The target was large ribosomal subunit protein uL10 from Natranaerobius thermophilus.

Target (residues cited without a prefix): MKKTRQEKERMVEELTEKLSQAESAVLVDYRGLDVAQMNELRRQLGDSNVDFKVVKNTLTSIAAENAGIDEINQYLEGPVGIAFGYDDPVVPAKILNDFSKENEELEFKAAILGESVVGEEKVKNLAKLPSREELLGKVAGTFQAPIAGFAGACQGIIRKFVYAVDAVRQEKEDAS

Starting antibody Fv (heavy chain H:, light chain L:, each numbered sequentially): VH: EVQLVQSGAEVKKPGASVKVSCKASGYTLTFGIMYWVRQAPGQGLEWIGEIVLARGRPNFNEKFKSRATLTVDTSTSTAYLELSSLRSEDTAVYYCARKLVNEYWGQGTLVTVSS VL: DIQMTQSPSSLSASVGDRVTITCKASQNIYKYLAWFQQKPGKAPKGLIYSATYLQSGVPSRFSGSGSGTDFTLTISSLQPEDFATYYCQQRYNGRSTFGQGTKVEIK

Predicted starting complex, target first:
């Protein structure tokens, strides 16, 4: 018996868990990045606790079904890497967007925000929203400590705002 | 081995509700899809709806959307289908099924709706 | 709703025959298709997931192929225990439908 069946099952279970637990997941095309560029990308993502995996599309499509986000399948063609954010929903997109400015080979494909799947244009807009750290920096510049509890509350508001902005844009697109 | 054990057969009058349970034995219902299918006598399989376990989000066949409720109690590893406003054509065997990678089915619950 | 058209609705075959059952989806469902076997009085049993992957414990004489709209279940050499009804199920976009079934009978 080849290890392939059991290994595929484990990989699907792992991907299902990551997709189910992530606050956001950003899909990118990494074609043309060399080893040094990929290592730097992984380092920058890792510094912000963003998990990055190069995935097999067939296994990812099964995991997406299990996580209730099978709409992502339209974006599962060619090489795909996924950046999983478990904390701040905007951080994966921000890091990838900043990286893409100096590494043109990296292209957005889509993002998953909770249970919603959004395309490239909306991912770029996600990257423009303030992160928790950016918000905390603005508050610290205006007010004295203690800031940590306030930043946590603001992060919750940012998550709701991100979802609301996406919903408004989706409604406008459907109406056009 | 994972087993899904369903509640026993039920006899109901038209207009009543029924709640069928489906208990997972051997592990908790954390990830994957739990779904419900029915089969009327001599007929094929009809999908009722599903719940995405990690999110608790149900999706329904339009036919059942106004009458069906799907829930999961993770503390008891039990899923429930509730079907209201029963009609005689709702007489069927009701199955639960769970998928993550492999698929497991309950033994079925006969629901008979007669006056 | 995505319609699944299964053919044939029934067939007669002998032990050792190669059996082919097809399903056609009314729209692209990628590889989100599963195949099931059901014997009288029993719950369905999963055979194939994601169009081509064999469920654990299913004999290798079963295979699935296809993507998009056209899918095939093949039994390479029919065994006595394979006389049953077979269903396809699409699982795309959080909603599912079954084909109407194919009864495989002894000739």
């Amino acid at each position: 018996m080849k290890k392939t069946r059991q290994e595929k099952e484990r990989m699907v279970e792992e991907l299902t868990e990551k997709l189910s637990q992530a606050e956001s997941a950003v899909l990118v095309d990494y074609r043309g990045l060399d080893v040094a560029q990929m290592n730097e990308l992984r380092r920058q993502l890792g510094d912000s606790n963003v998990d990055f995996k190069v995935v097999k599309n067939t296994l990812t499509s099964i995991a997406a079904e299990n996580a209730g986000i099978d709409e992502i399948n339209q974006y599962l063609e060619g090489p795909v890497g996924i950046a999983f954010g478990y904390d701040d929903p905007v951080v994966p997109a921000k890091i990838l967007n900043d990286f893409s400015k100096e590494n043109e080979e990296l292209e957005f494909k889509a993002a998953i925000l909770g249970e919603s799947v959004v395309g490239e244009e909306k991912v770029k807009n996600l990257a423009k929203l303030p992160s928790r750290e950016e918000l905390l920096g603005k508050v610290a510049g205006t007010f004295q400590a203690p800031i940590a509890g306030f930043a946590g509350a603001c992060q919750g508001i940012i998550r709701k705002f991100v979802y609301a902005v996406d919903a408004v844009r989706q409604e406008k697109e459907d109406a056009s | 081995e994972v087993q899904l054990v369903q509640s026993g057969a039920e006899v109901k009058k038209p207009g009543a509700s029924v709640k069928v349970s489906c208990k997972a034995s051997g592990y908790t219902l954390t990830f994957g899809i739990m779904y419900w299918v029915r089969q009327a006598p001599g007929q094929g399989l009809e999908w009722i709806g599903e719940i995405v376990l990690a999110r608790g989000r149900p999706n329904f066949n339009e036919k059942f959307k106004s009458r069906a409720t799907l829930t999961v109690d993770t503390s008891t590893s039990t899923a429930y289908l509730e079907l209201s406003s029963l009609r005689s054509e709702d007489t069927a065997v009701y199955y639960c099924a769970r998928k993550l990678v492999n698929e497991y089915w309950g033994q079925g619950t006969l629901v008979t709706v007669s006056s | 709703d995505i319609q699944m058209t299964q053919s044939p609705s029934s067939l007669s075959a002998s032990v050792g025959d190669r059996v082919t059952i097809t399903c056609k989806a009314s729209q692209n469902i990628y590889k989100y298709l599963a195949w099931f076997q059901q014997k009288p009085g029993k719950a369905p049993k999963g055979l194939i997931y994601s169009a081509t992957y064999l469920q654990s414990g299913v004999p290798s004489r079963f295979s699935g192929s296809g993507s998009g709209t056209d899918f095939t279940l093949t039994i390479s050499s029919l065994q006595p225990e394979d006389f049953a009804t077979y269903y396809c199920q699409q699982r795309y976009n959080g909603r599912s439908t079954f084909g109407q079934g194919t009864k495989v009978e002894i000739k």

All structures and effects reported here were predicted by computation and have not been verified by measurement.

Round 1 changed H:Gly32 to Leu in CDR-H1 and H:Val101 to Gln in CDR-H3, and the pair was predicted to reduce affinity sharply. H:Gly32 had grazed target Asn66, and H:Val101 had packed against Glu9 and Val12 on a target helix. The variant could not be placed reliably, so crowding at the glycine and loss of the valine's nonpolar contact both remained possible causes. The starting design stayed the running best.

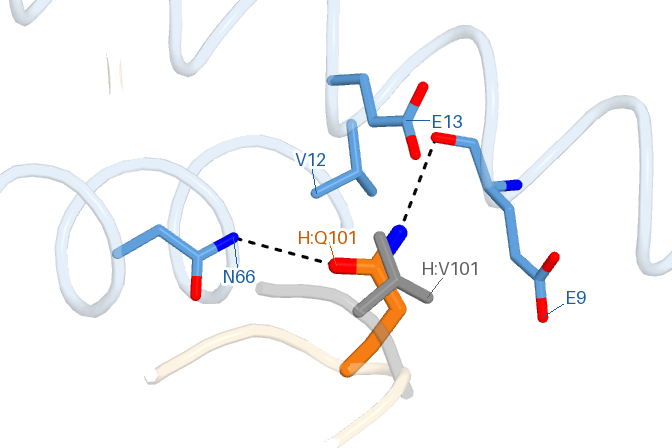
H:Val101 to Gln near target Glu9, Val12, Glu13 and Asn66, with the old side chain gray, the new one orange and the target's residues blue. In every panel, a dashed line is a polar contact in that particular model; the text goes by what most predictions agree on, which may be fewer bonds.

With H:Ala54 to Pro and H:Pro58 to Ala in CDR-H2, the round 2 binder appeared in the model to outbind the running best. H:Pro54 packed against Ser20 as the alanine had, and neither residue at H:58 made a lasting contact. H:Phe31 traded Gln21 for Thr16, while H:Val52 left Ala67 and Gly68. The contacts did not explain the gain, although relocating a proline may have favored a better loop shape. Both substitutions were carried forward.

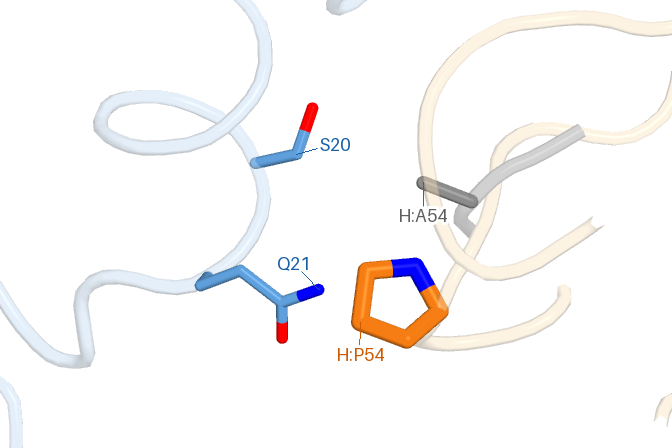
H:Ala54 to Pro beside target Ser20 and Gln21.

In round 3, H:Phe31 to Ile (CDR-H1) with H:Leu53 to Asn (CDR-H2) was expected to weaken binding greatly. The isoleucine still lay against Thr16 and Glu17, and H:53 remained marginal to Ser20. However, H:Pro54 lost Ser20 and H:Val101 lost Val12, while L:Tyr53 gained Thr58. A smaller side chain at H:31 or a polar one at H:53 may have unsettled the fit along this helix. Neither was kept.

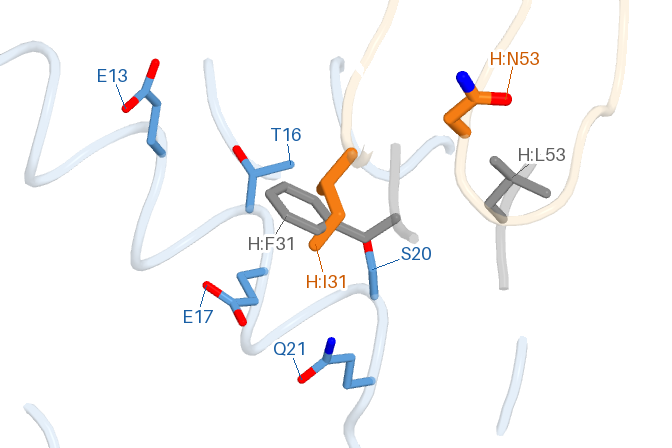
H:Phe31 to Ile and H:Leu53 to Asn, with target Glu13, Thr16, Glu17, Ser20 and Gln21.

Round 4 introduced H:Leu53 to Ile and, in CDR-L1, L:Tyr30 to Phe, with essentially no predicted change in binding. The isoleucine preserved a nonpolar side chain that only brushed Ser20. The phenylalanine lost the tyrosine's packing against Asn73, which suggested that this contact contributed little. The running best was unchanged.

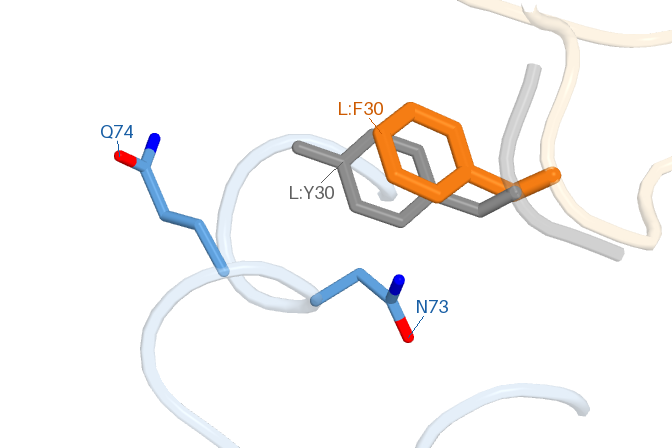
L:Tyr30 to Phe near target Asn73 and Gln74.

For H:Gly32 to Thr with H:Leu100 to Asn (CDR-H3), round 5 computed weaker binding. The threonine retained the glycine's slight contact with Asn66 but not with Ser20. H:Asn100 packed against Asn66, which the leucine had only skimmed, H:Phe31 reached Gln21, and H:Arg55 hydrogen-bonded to the Ser20 backbone. These added contacts did not account for the decline, though a branched residue may have strained the backbone at H:32. The pair was discarded.

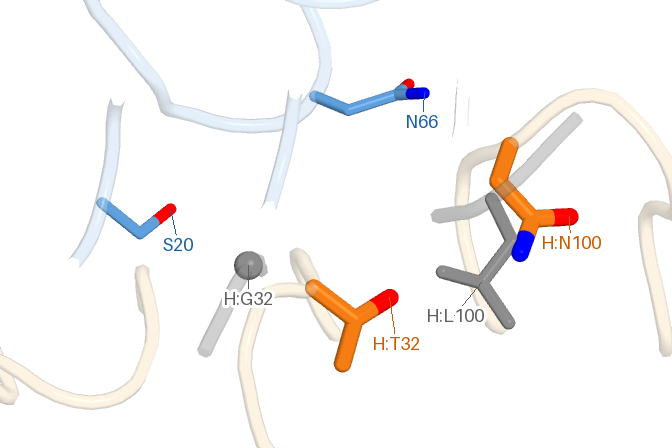
H:Leu100 to Asn and H:Gly32 to Thr, with target Ser20 and Asn66.

The round 6 substitutions, H:Gly32 to Asp and H:Ile33 to Gly in CDR-H1, were predicted to be strongly affinity-reducing. The aspartate packed against Asn66, while H:33 all but lost that contact along with its side chain. The binder shifted, forming some new contacts but separating H:Phe31 from Thr16 and H:Pro54 from Ser20, and breaking a hydrogen bond from H:Arg55 to the Ala22 backbone. Lost isoleucine packing and a new negative charge facing an acidic surface were both plausible causes. Neither change was retained.

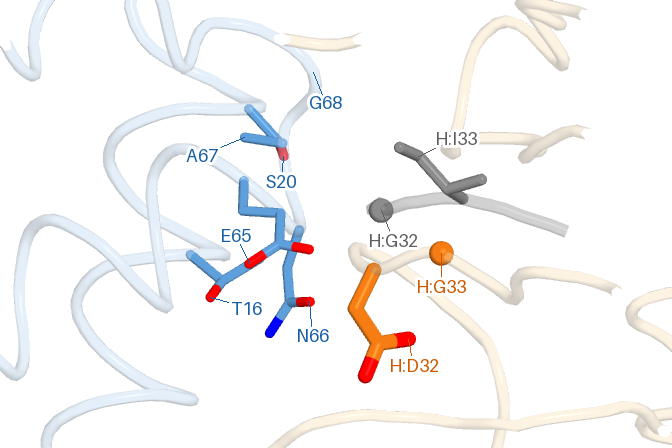
H:Ile33 to Gly and H:Gly32 to Asp, with target Thr16, Ser20, Glu65, Asn66, Ala67 and Gly68.

With L:Ser56 to Val (CDR-L2) and L:Arg91 to Glu (CDR-L3), the round 7 model fell far short of the running best. Serine and valine alike made only glancing contact with Arg5 and Glu9. L:Arg91, in contrast, had formed a salt bridge with Glu65, and the glutamate put a like charge in its place. L:Tyr32 also lost a hydrogen bond to the Asp70 backbone. Repulsion was the likelier cause, although it was not tested alone, and the pair was dropped.

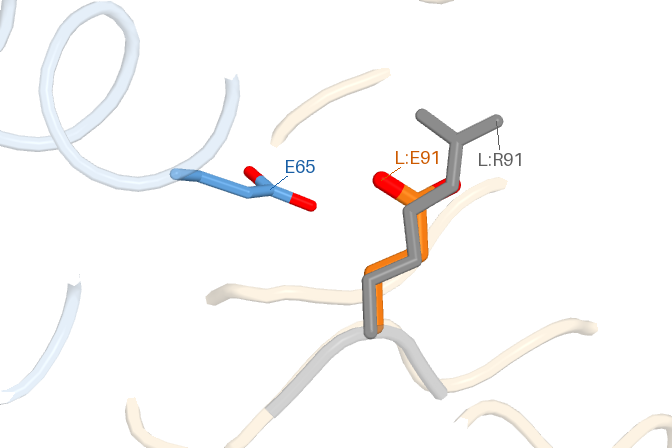
L:Arg91 to Glu next to target Glu65.

In round 8, the single substitution H:Leu100 to Met was expected to strengthen binding. The leucine had lightly touched Asn66, and the methionine lightly touched both Asn66 and Glu13. Neighboring H:Lys99 gained packing against Asn66, and H:Arg55 gained a hydrogen bond to the Ser20 backbone. Shedding the leucine's branched bulk may have let the surrounding residues settle. This variant became the running best.

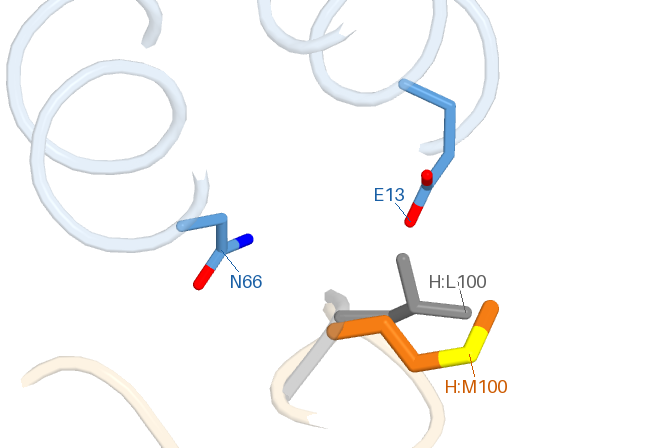
H:Leu100 to Met near target Glu13 and Asn66.

Round 9 changed only H:Ile33 to Leu, and the result was a predicted loss of binding. The isoleucine had rested on Asn66 and Ala67, whereas the leucine met Glu65 and Asn66 and made a backbone hydrogen bond to the latter. The binder moved, gaining H:Val52 packing and a salt bridge from H:Arg55 to Glu115. It also lost the holds of H:Thr30 on Gln21 and of H:Pro54 and H:Arg55 on Ser20. Because the two residues are isomers, side-chain shape seemed to matter here, and the isoleucine was retained.

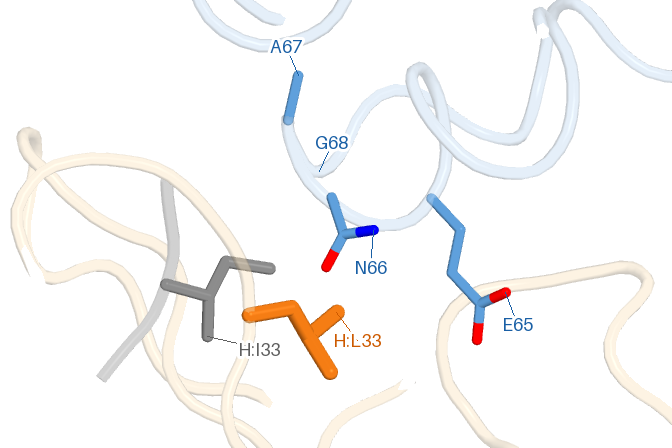
H:Ile33 to Leu, with target Glu65, Asn66, Ala67 and Gly68.

For H:Gly32 to Lys with L:Tyr32 to Phe (CDR-L1), round 10 computed much weaker binding, and no dependable pose emerged. The tyrosine had hydrogen-bonded to Ser61 and packed against Glu65 and Asp70, and phenylalanine lacks its hydroxyl. The lysine added a long side chain where glycine had sat close to Ser20 and Asn66. Either could have been responsible, and both were set aside.

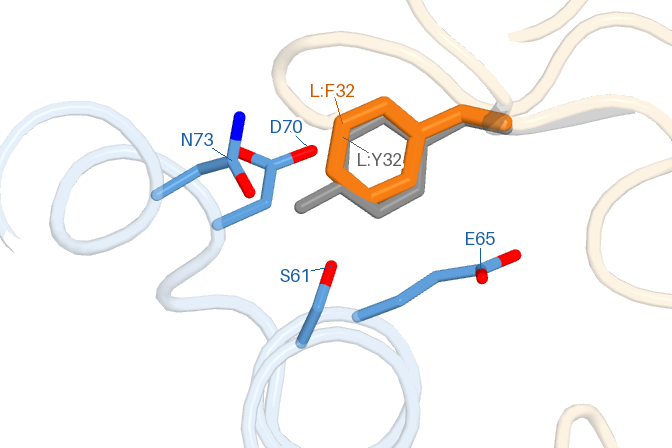
L:Tyr32 to Phe, laid onto the earlier design's pose, with target Ser61, Glu65, Asp70 and Asn73.

In round 11, H:Phe31 to Thr with L:Tyr32 to Pro was scored as strongly affinity-reducing in the model. The threonine hydrogen-bonded to Glu17 and packed against Glu17, Ser20 and Gln21, but gave up Thr16. The proline kept only Glu65, losing Ser61 and Asp70. The H:Thr30 bond to Gln21 and the L:Arg91 salt bridge to Glu65 also disappeared. One new polar contact apparently could not offset the removal of both aromatic side chains, and the running best stood.

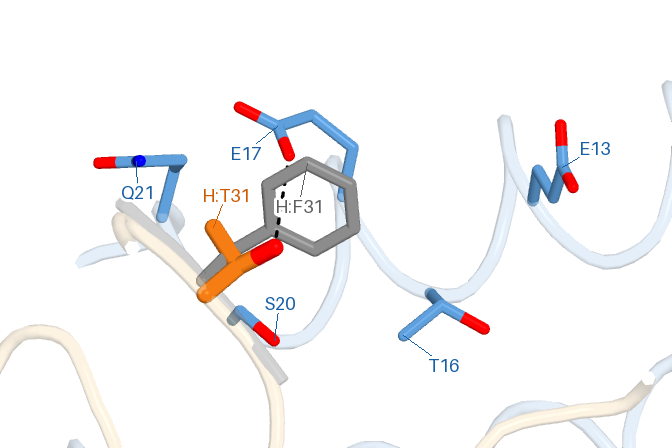
H:Phe31 to Thr beside target Glu13, Thr16, Glu17, Ser20 and Gln21.

With H:Leu53 to Ile and L:Tyr32 to Leu, the round 12 binder was predicted to underperform the running best. H:Ile53 drew away from Ser20, and L:Leu32 packed against Asn73 instead of Ser61, Glu65 and Asp70. The pose shifted, and despite gains elsewhere, H:Thr30, H:Phe31 and H:Pro54 lost contacts with Gln21, Thr16 and Ser20, respectively. Since H:Ile53 had been tolerated in round 4, suspicion fell mainly on the nonpolar leucine facing a polar patch. Neither substitution was adopted.

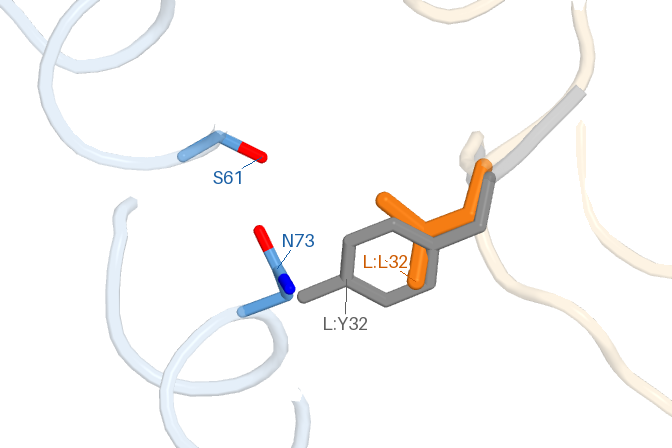
L:Tyr32 to Leu with target Ser61 and Asn73, the old binder laid onto the new pose.

In round 13, L:Tyr30 to Met with L:Ser50 to Asp (CDR-L2) was expected to weaken binding substantially. The methionine packed against Asn73 and Gln74, where the tyrosine had made little contact. The aspartate exchanged the serine's packing on Ile62 for a hydrogen bond to Ser61. H:Lys99 lost its packing on Asn66, and both L:Tyr32 packing and an L:Asn93 backbone hydrogen bond to Asp70 were lost. An added carboxylate near Glu65 may have been unfavorable. The pair was not carried forward.

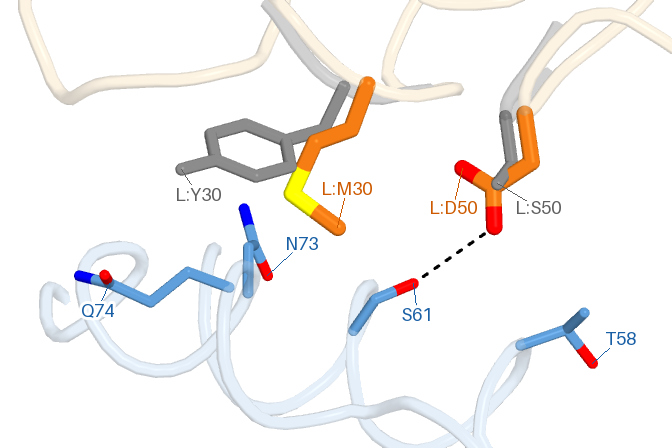
L:Ser50 to Asp and L:Tyr30 to Met with target Thr58, Ser61, Asn73 and Gln74, the old binder laid onto the new pose.

Round 14 combined H:Ile33 to Phe with L:Tyr32 to Phe, giving a large predicted loss of binding. H:Phe33 kept Asn66 but lost Ala67. L:Phe32 packed against Glu65, Asp70 and Asn73 but could not hydrogen-bond to Ser61. H:Lys99 replaced its packing on Glu65 and Asn66 with a salt bridge and a hydrogen bond, and H:Thr30 released Gln21. Both a poor fit at H:33 and the missing hydroxyl may have contributed, and the variant was discarded.

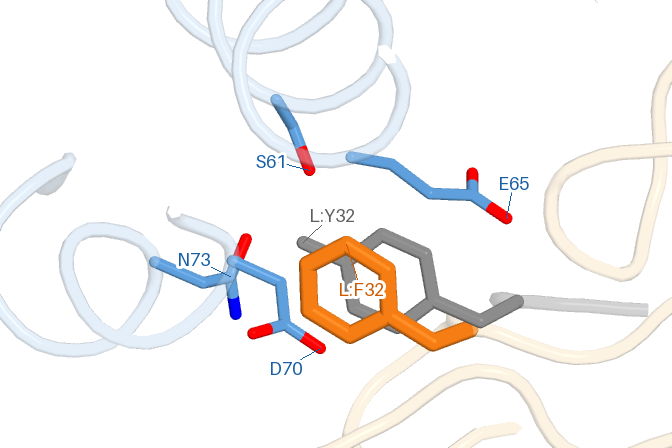
L:Tyr32 to Phe facing target Ser61, Glu65, Asp70 and Asn73.

For H:Met100 to Ser with L:Tyr32 to Arg, round 15 computed tighter binding. The serine, like the methionine, only skimmed Glu13 and Asn66. The arginine hydrogen-bonded to both the side chain and backbone of Ser61 and formed salt bridges with Glu65 and Asp70, while the L:Arg91 bridge to Glu65 lapsed. H:Phe31 moved from Ser20 to Glu13, with which H:Arg98 gained a salt bridge. Charge complementarity at L:32 offered the simplest explanation, but the smaller H:100 may also have helped by making room near Glu13. Both substitutions entered the running best.

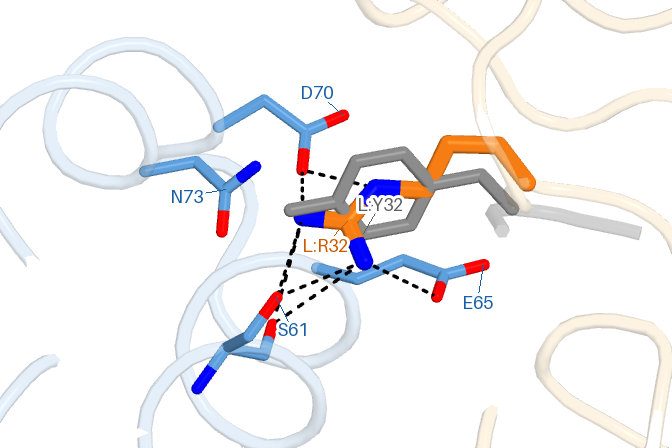
L:Tyr32 to Arg facing target Ser61, Glu65, Asp70 and Asn73.

In round 16, H:Arg57 to Tyr in CDR-H2 was predicted to reduce affinity severely, and the variant yielded no trustworthy pose. The arginine had hydrogen-bonded to the Gly68 backbone and had packed against and formed a salt bridge with Glu115, both in target loops. An uncharged ring presumably could not link these two sites in the same way, and the arginine was retained.

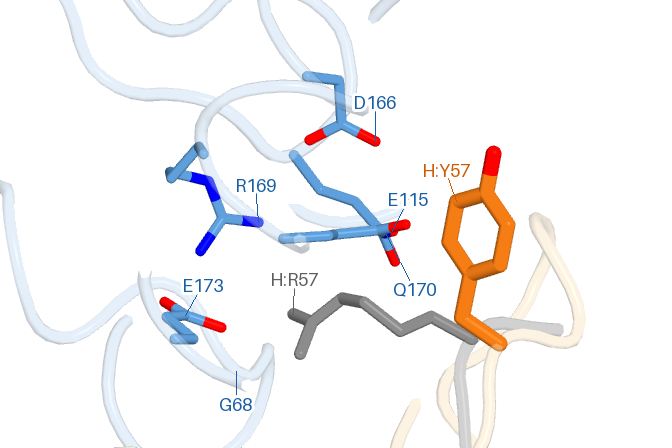
H:Arg57 to Tyr, laid onto the earlier design's pose, with target Gly68, Glu115, Asp166, Arg169, Gln170 and Glu173.

The best design overall was that of round 15, which carried H:Ala54 to Pro, H:Pro58 to Ala, H:Leu100 to Ser and L:Tyr32 to Arg. It had a confidently modelled interface and was predicted to bind far better than the starting design.

Final sequence: VH: EVQLVQSGAEVKKPGASVKVSCKASGYTLTFGIMYWVRQAPGQGLEWIGEIVLPRGRANFNEKFKSRATLTVDTSTSTAYLELSSLRSEDTAVYYCARKSVNEYWGQGTLVTVSS VL: DIQMTQSPSSLSASVGDRVTITCKASQNIYKRLAWFQQKPGKAPKGLIYSATYLQSGVPSRFSGSGSGTDFTLTISSLQPEDFATYYCQQRYNGRSTFGQGTKVEIK

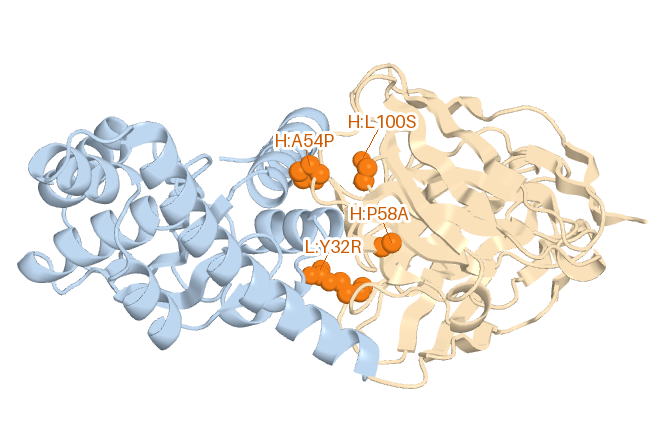
The whole final complex, with the target pale blue, the binder pale orange and the side chains that differ from the start as orange spheres.

Overall, the predictions favored positive charges and hydrogen-bond donors against this largely acidic, helical site. In the best design, L:Arg32 engaged Ser61, Glu65 and Asp70, H:Arg57 linked Gly68 and Glu115, and H:Arg98 paired with Glu13. H:Arg55 bonded to Ala22 and Tyr163, and H:Lys99 and L:Arg91 lay against Glu65. Packing came from aromatic H:Phe31 on Glu13, Thr16 and Glu17, branched H:Ile33 on Asn66 and Ala67, H:Val101 on Glu9 and Val12, and L:Tyr49 and L:Tyr53 on Ile62. The favored designs also had proline at H:54 with alanine at H:58, and methionine or serine at H:100.

The predictions disfavored leucine at H:33 and tyrosine at H:57, each tested alone. Evidence from paired substitutions also argued against any of the side chains tried in place of H:Gly32, smaller residues at H:31, glycine or phenylalanine at H:33, nonpolar residues at L:32, and acidic residues at L:50 or L:91. New contacts were a poor guide by themselves, particularly when the binder shifted and loosened its hold on Ser20.